User: The target is ADP-ribose pyrophosphatase.

Target sequence: MIYDDDQEICNGEVCFVLIKRKNEPYKDFWALPGGFVEYGETVEAAASREAKEETGLEIDLKDLIGVYSNPERDPRGHTVSVVFLAHKSSGKLTADTDAEDAQYFSIPEMLELDLAFDHRQIIEEGLKIFNKYNE

Starting antibody Fv, numbered sequentially along each chain: VH: EVQLVQSGAEVKKPGASVKVSCKASGYDFARRIIHWVRQAPGQGLEWIGGIYPSIGYTFYRRKFQGRVTMTADTSTSTVYMELSSLRSEDTAVYYCARPPQGRRGFKYWGQGTLVTVSS VL: DVQVTQSPSSLSASVGDRVTITCRSSESLLYIDGIYLLSWYLHKPGKAPQLLIYEASFRASGVPDRFSGSGSGTDFTLTISSLQPEDFATYYCQQSAYVQYTFGQGTKVEIK

A model of the two together, with the target as the first chain:
């Protein structure tokens, strides 16, 4: 869950990066950037690598939001997601060739999107942690 | 089917606070932002702020920051707007409102609540 | 904050007249893919505002086709092709491209 607070990008607001899904399941829904951990890779390294691959952004991991392991969460198979709160450190947002789109959303915009999988739950929980950082 | 029903008119003295309620029905209350808009006599419409009920996430117009507090009770599908340190210029009709989706304009409105601030 | 300014502030018209109201924004209201987040409302005393147009040019459900919206960038127009007795009201534009949502000052349409 990647946030950016650059005044020029986010019009003086904080905003978050989502990707639009190109394929089923959840085609045309928005999702958090991410992907599978590769052999020999930590979950932290995988998060940073996937952020770069899917969004073009370098990130600083800030906190663990949680581990999401409901057996039904992904219709493709039994998956476990480890989700981090991260701040964009550098780069320009660009979509991967496999993603239809990657965009910044303000918090109100993000909360009303059509969100894939269990990502609404993840985003709501992540925003509680994010608010702790901005108190 | 979507309905927003507000609490009744209020009369307050300067320096007091007022708390207006908006009970929602006919949609997924927790997952839709509800906004507040007011109109003072002889004035235009003014956006006050909004709340996402599921986690209580609030967004306020800067001029009201520090005087307005919005809360939600998902068990009763009701949002509240509290405005403190009332002045005579806060006399207005207060509306709760929401778009059907995203930022597509406010299609659904409450009936309005007149708040009168007088000594 | 993004300001939206309506013109004129008031006008007098007769039933059957073509009415045009403009709204100018201090910033572009472009969102994505050519979508402009500008809405138009009709407001009568004692009633809640009624949404007429959203996303600059789309009529809300139940709104008569005599109402149309147009414009892009910073300049937007509401047109009433043939004014009806029920159309005498105050009209507002509203931007939602930036979270500090703002309304225009209003345009009062009165009977001539």

All structures and outcomes here are computed, with no experimental confirmation.

What's the likely effect of VH S54G+Y57P?

Model: Likely a large loss in binding. Originally, VH S54 hydrogen-bonds to target E124 and VH Y57 rests against target I107. The variant cannot be placed reliably. Losing the hydroxyl and ring, or distorting CDR-H2, could be responsible. The starting design remains the lead.

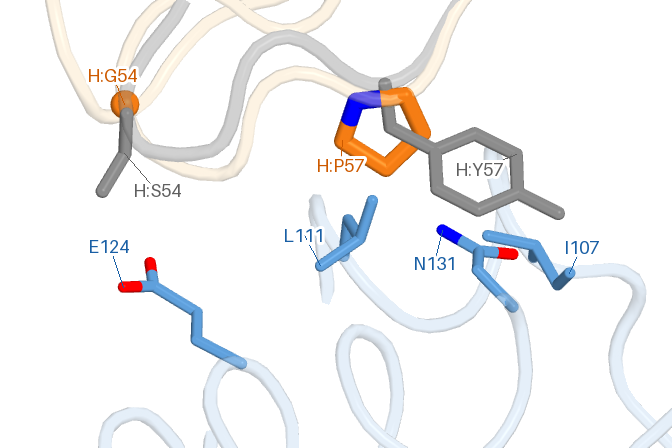
VH S54G+Y57P laid onto the earlier pose near target I107, L111, E124 and N131, with old side chains gray, new ones orange and target residues blue. In every panel, a dashed line is a polar contact in that particular model; only those that persist from model to model count as bonds in the text.

User: Assume VH R103K is introduced. Is binding predicted to drop?

Model: No, it's predicted to rise, making this the current lead. VH R103 forms a salt bridge with target E109, whereas the lysine finds no lasting partner. The contacts don't explain the gain.

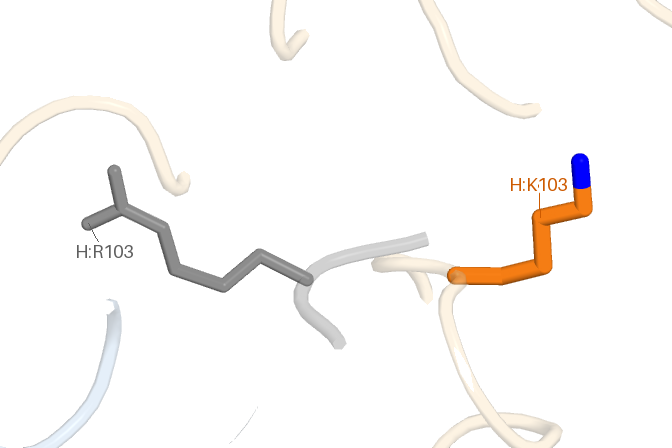
VH R103K, with the old binder laid onto the new pose and no target residue near enough to draw.

User: Does VH P99F+R104F make it bind better?

Model: Yes, predicted binding goes up sharply, and both mutations carry forward. VH P99 has no stable contact and VH R104 only grazes the target. Now VH F99 lies against target E112, and VH F104 covers target E109, E112 and L113. The rings plausibly suit the leucine and the glutamates' carbon stems.

Hydrogen bonds also form from VH H35 to target E112, from VH Q101 to target D114, and between the backbones of VH G102 and target E112. VH I33 loses its backbone bond to that glutamate. Neither mutation can be credited alone.

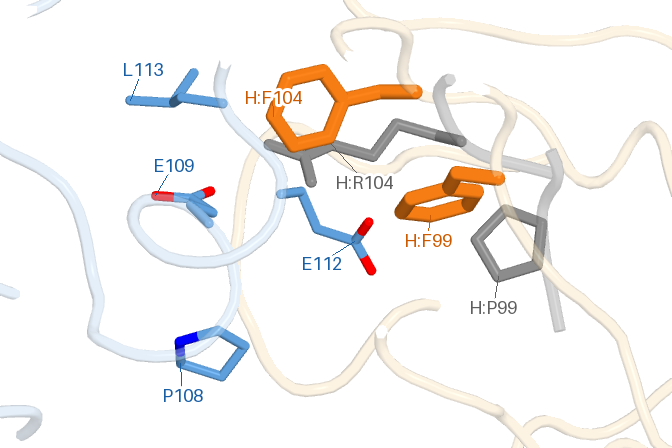
VH P99F+R104F with target P108, E109, E112 and L113.

User: Say whether VH Y52G hurts or helps.

Model: It hurts predicted binding badly, so the current lead stays. VH Y52 sits against target L111 and E124 and hydrogen-bonds to target R120 and E124. Glycine offers neither ring nor hydroxyl, which may be why no dependable pose emerges.

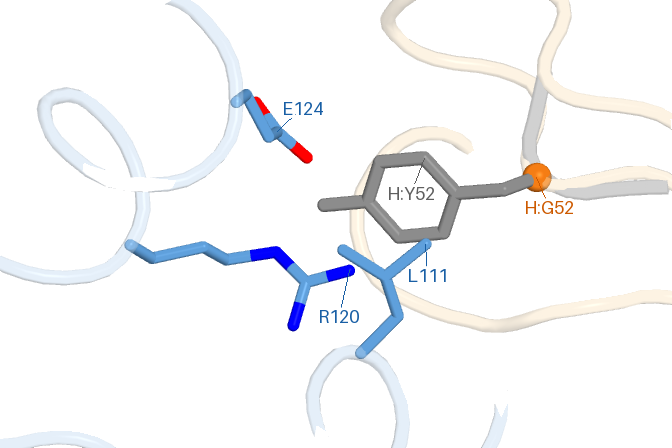
VH Y52G with target L111, R120 and E124.

User: Does VH Y57L + VL Y31A give the target a stronger partner than the current lead?

Model: No, an equivalent one is predicted, and it isn't kept. VH Y57 leans on target I107 and P108, while leucine only skims that area. VL Y31 contacts target F105 and makes a backbone hydrogen bond to target Q103; alanine loses both. Neighbours may compensate, as VH F59 reaches target I107 and VL I32 takes over bonding to target Q103.

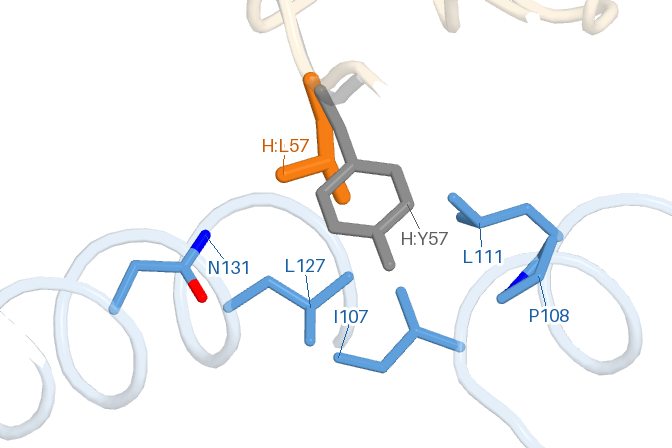
VH Y57L with target I107, P108, L111, L127 and N131.

User: What's the likely effect of VH G102Y + VL I32V?

Model: Likely a loss in binding, so the current lead holds. VH Y102 meets target F105, E109, E112 and L113, but the glycine's backbone bond to target E112 disappears, as does the bond from VH H35. Bulk may displace CDR-H3. Shortening VL I32 also gives up packing against target W30 and D101, so either mutation could be responsible.

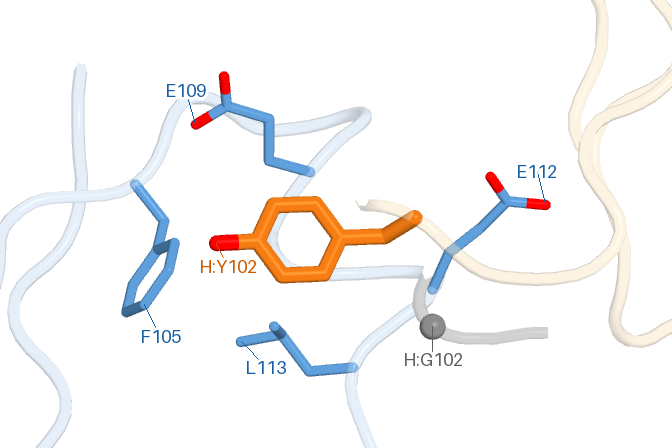
VH G102Y with target F105, E109, E112 and L113, the old binder laid onto the new pose.

User: Assume VL Y31N is introduced. Is binding predicted to drop?

Model: No, it's predicted to stay level, and the current lead is unchanged. Asparagine gives up the tyrosine's contact with target F105 and backbone bond to target Q103, while VL I32 settles against that glutamine. As with alanine, the ring seems dispensable here.

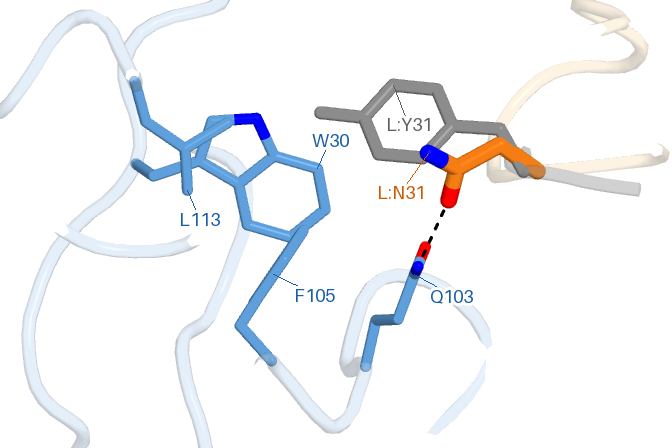
VL Y31N with target W30, Q103, F105 and L113.

User: Does VH I55T + VL Y98S+V99L make it bind better?

Model: No, it's predicted to bind far worse and is dropped. VH I55 spans target E124, L127 and K128, but the smaller, more polar threonine reaches only the glutamate. VL Y98S swaps packing for a hydrogen bond at target N11, and VL V99L keeps contact with target P108. Lost hydrophobic coverage at VH 55 is a plausible cause, though it isn't isolated.

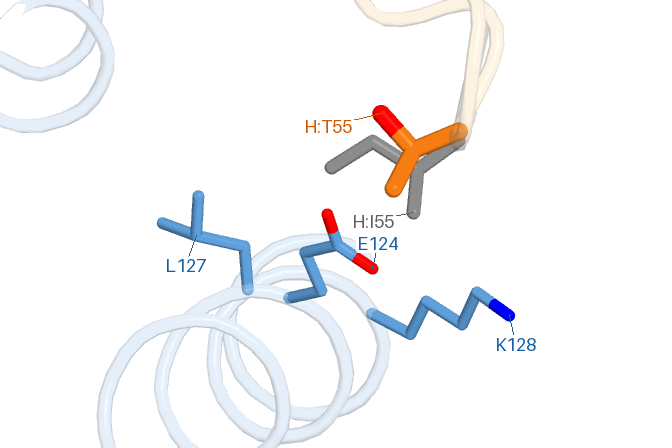
VH I55T with target E124, L127 and K128.

User: Say whether VH R32S+I33L+Y52E hurts or helps.

Model: It hurts greatly in the prediction, and the current lead stands. No trustworthy pose emerges. Serine removes a positive charge near target R120, but leucine reshapes a side chain that fits against target P108 and E112. VH Y52E also replaces a well-connected ring with a negative charge that might repel target E124.

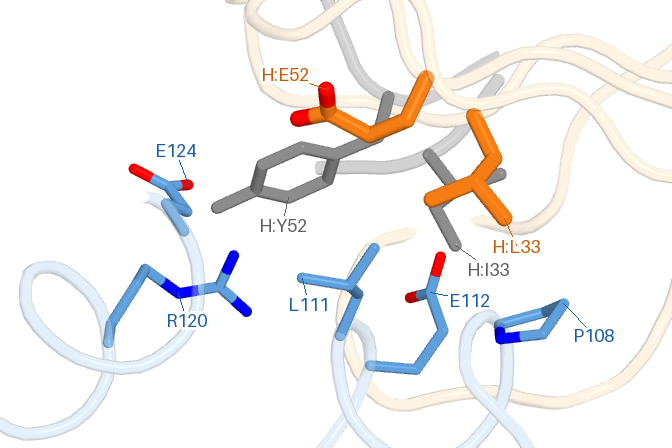
VH I33L+Y52E with target P108, L111, E112, R120 and E124.

User: Does VH R31T+G105Y + VL Y98N give the target a stronger partner?

Model: Yes, a stronger one is predicted, and it becomes the current lead. VH T31 keeps the arginine's contact with target R120 but loses its salt bridge to target E124. VH 105 has no persistent contact before or after, and VL Y98N loosens the packing against target N11. Elsewhere, VH Y57 gains target L111. Less positive charge beside target R120 may help, but the contacts don't single out a cause.

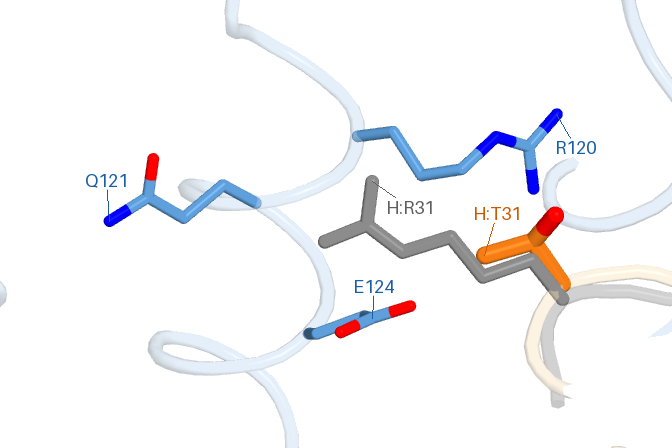
VH R31T with target R120, Q121 and E124.

User: What's the likely effect of VH Y52W+F59V?

Model: Likely a large loss in binding, so neither is kept. Tryptophan retains the tyrosine's packing and its bond to target E124, but touches target R120 without hydrogen-bonding to it. VH V59 still meets target P108, with a smaller side chain than phenylalanine. The missing bond or reduced coverage could each matter.

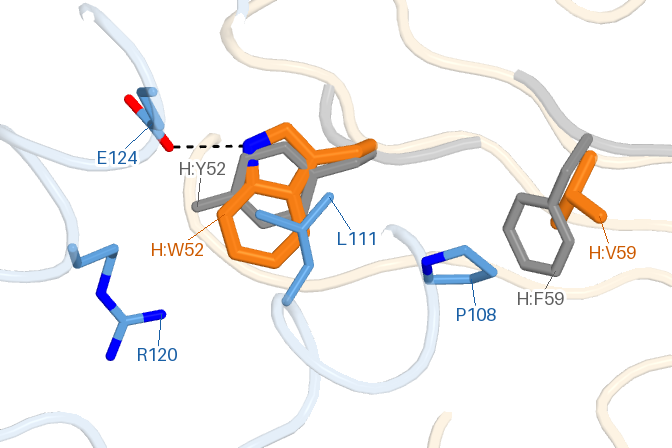
VH Y52W+F59V with target P108, L111, R120 and E124.

User: Assume VH Y52W+I55K is introduced. Is binding predicted to drop?

Model: Yes, it's predicted to drop steeply, leaving the current lead in place. The variant's pose is uncertain. Tryptophan lacks the tyrosine's hydroxyl, and lysine brings a positive charge where VH I55 lies against target L127 and K128. Both tryptophan variants fare poorly, which casts suspicion on it, but neither tests it alone.

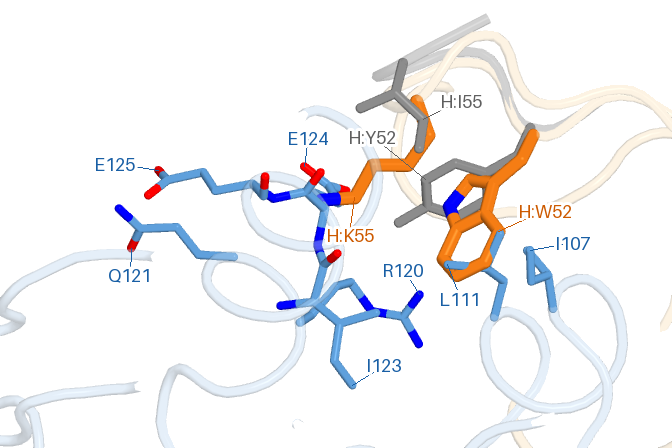
VH Y52W+I55K laid onto the earlier pose, with target residues including L111, R120 and E124.

User: Does VH F99R+K103H+F104G make it bind better?

Model: No, modelled binding is far worse, and the variant is set aside. VH R99 gains a salt bridge to target E112, but VH G104 loses the ring's contacts with target E109, E112 and L113. VH K103H removes only a glancing contact. The bonds from VH H35 and G102 to target E112 vanish, along with the salt bridge from VL D33 to target K20. A new charge pair apparently cannot replace that network.

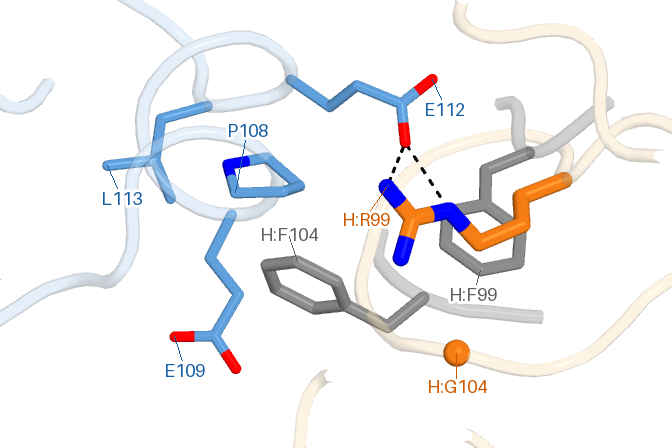
VH F99R+F104G with target P108, E109, E112 and L113.

User: Say whether VH Y52G hurts or helps in the current lead.

Model: It hurts predicted binding, though less severely than before, and isn't kept. Glycine loses all the tyrosine's contacts with target L111, R120 and E124. New contacts may soften the loss: VH T31 bonds to target R120, VH R32 bonds to the backbone of target E112, and VH I33 reaches target L111.

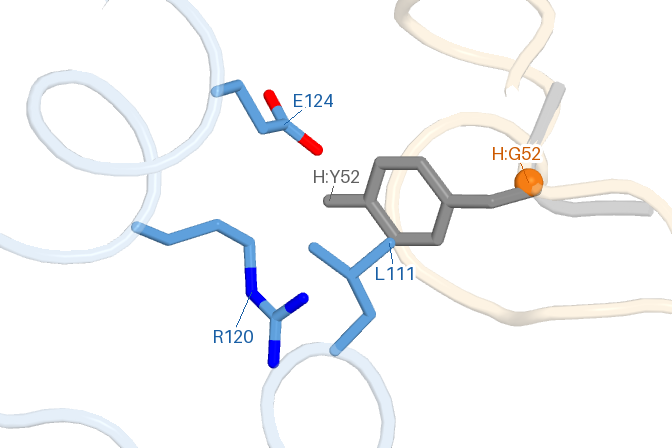
VH Y52G beside target L111, R120 and E124.

User: Which design is best overall, and what does this target want?

Model: The best carries VH R31T+P99F+R103K+R104F+G105Y + VL Y98N. It is predicted to bind far better than the start, with a confidently modelled interface.

Its sequence: VH: EVQLVQSGAEVKKPGASVKVSCKASGYDFATRIIHWVRQAPGQGLEWIGGIYPSIGYTFYRRKFQGRVTMTADTSTSTVYMELSSLRSEDTAVYYCARFPQGKFYFKYWGQGTLVTVSS VL: DVQVTQSPSSLSASVGDRVTITCRSSESLLYIDGIYLLSWYLHKPGKAPQLLIYEASFRASGVPDRFSGSGSGTDFTLTISSLQPEDFATYYCQQSANVQYTFGQGTKVEIK

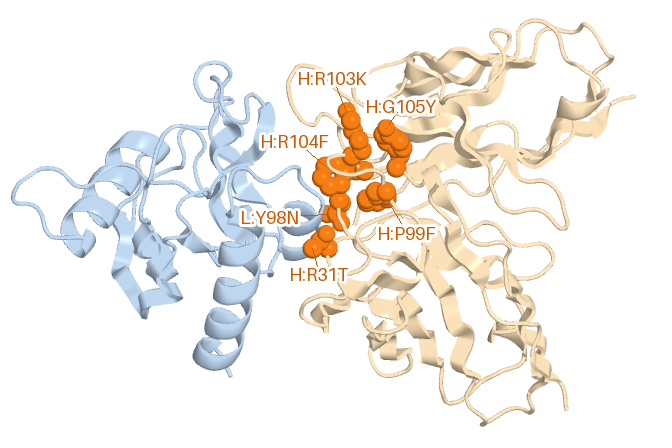
The final complex, with the target pale blue, the binder pale orange and the side chains that differ from the start as orange spheres.

The predictions favor two main contact areas. In CDR-H2, tyrosine at VH 52 provides packing and hydrogen bonds around target L111, R120 and E124, supported by VH S54 and a hydrophobic VH I55 against target L127 and K128. In CDR-H3, phenylalanines at VH 99 and 104 cover target E109, E112 and L113, while VH G102 and H35 hydrogen-bond to target E112. Of these positions, only VH 52 is tested alone.

They also favor lysine over arginine at VH 103 and tolerate smaller residues at VL 31. They argue against replacing VH Y52 and, judging from combined mutations, against polar or charged residues at VH 55, bulk at VH 102, VH S54G+Y57P, and trading the CDR-H3 rings for a salt bridge.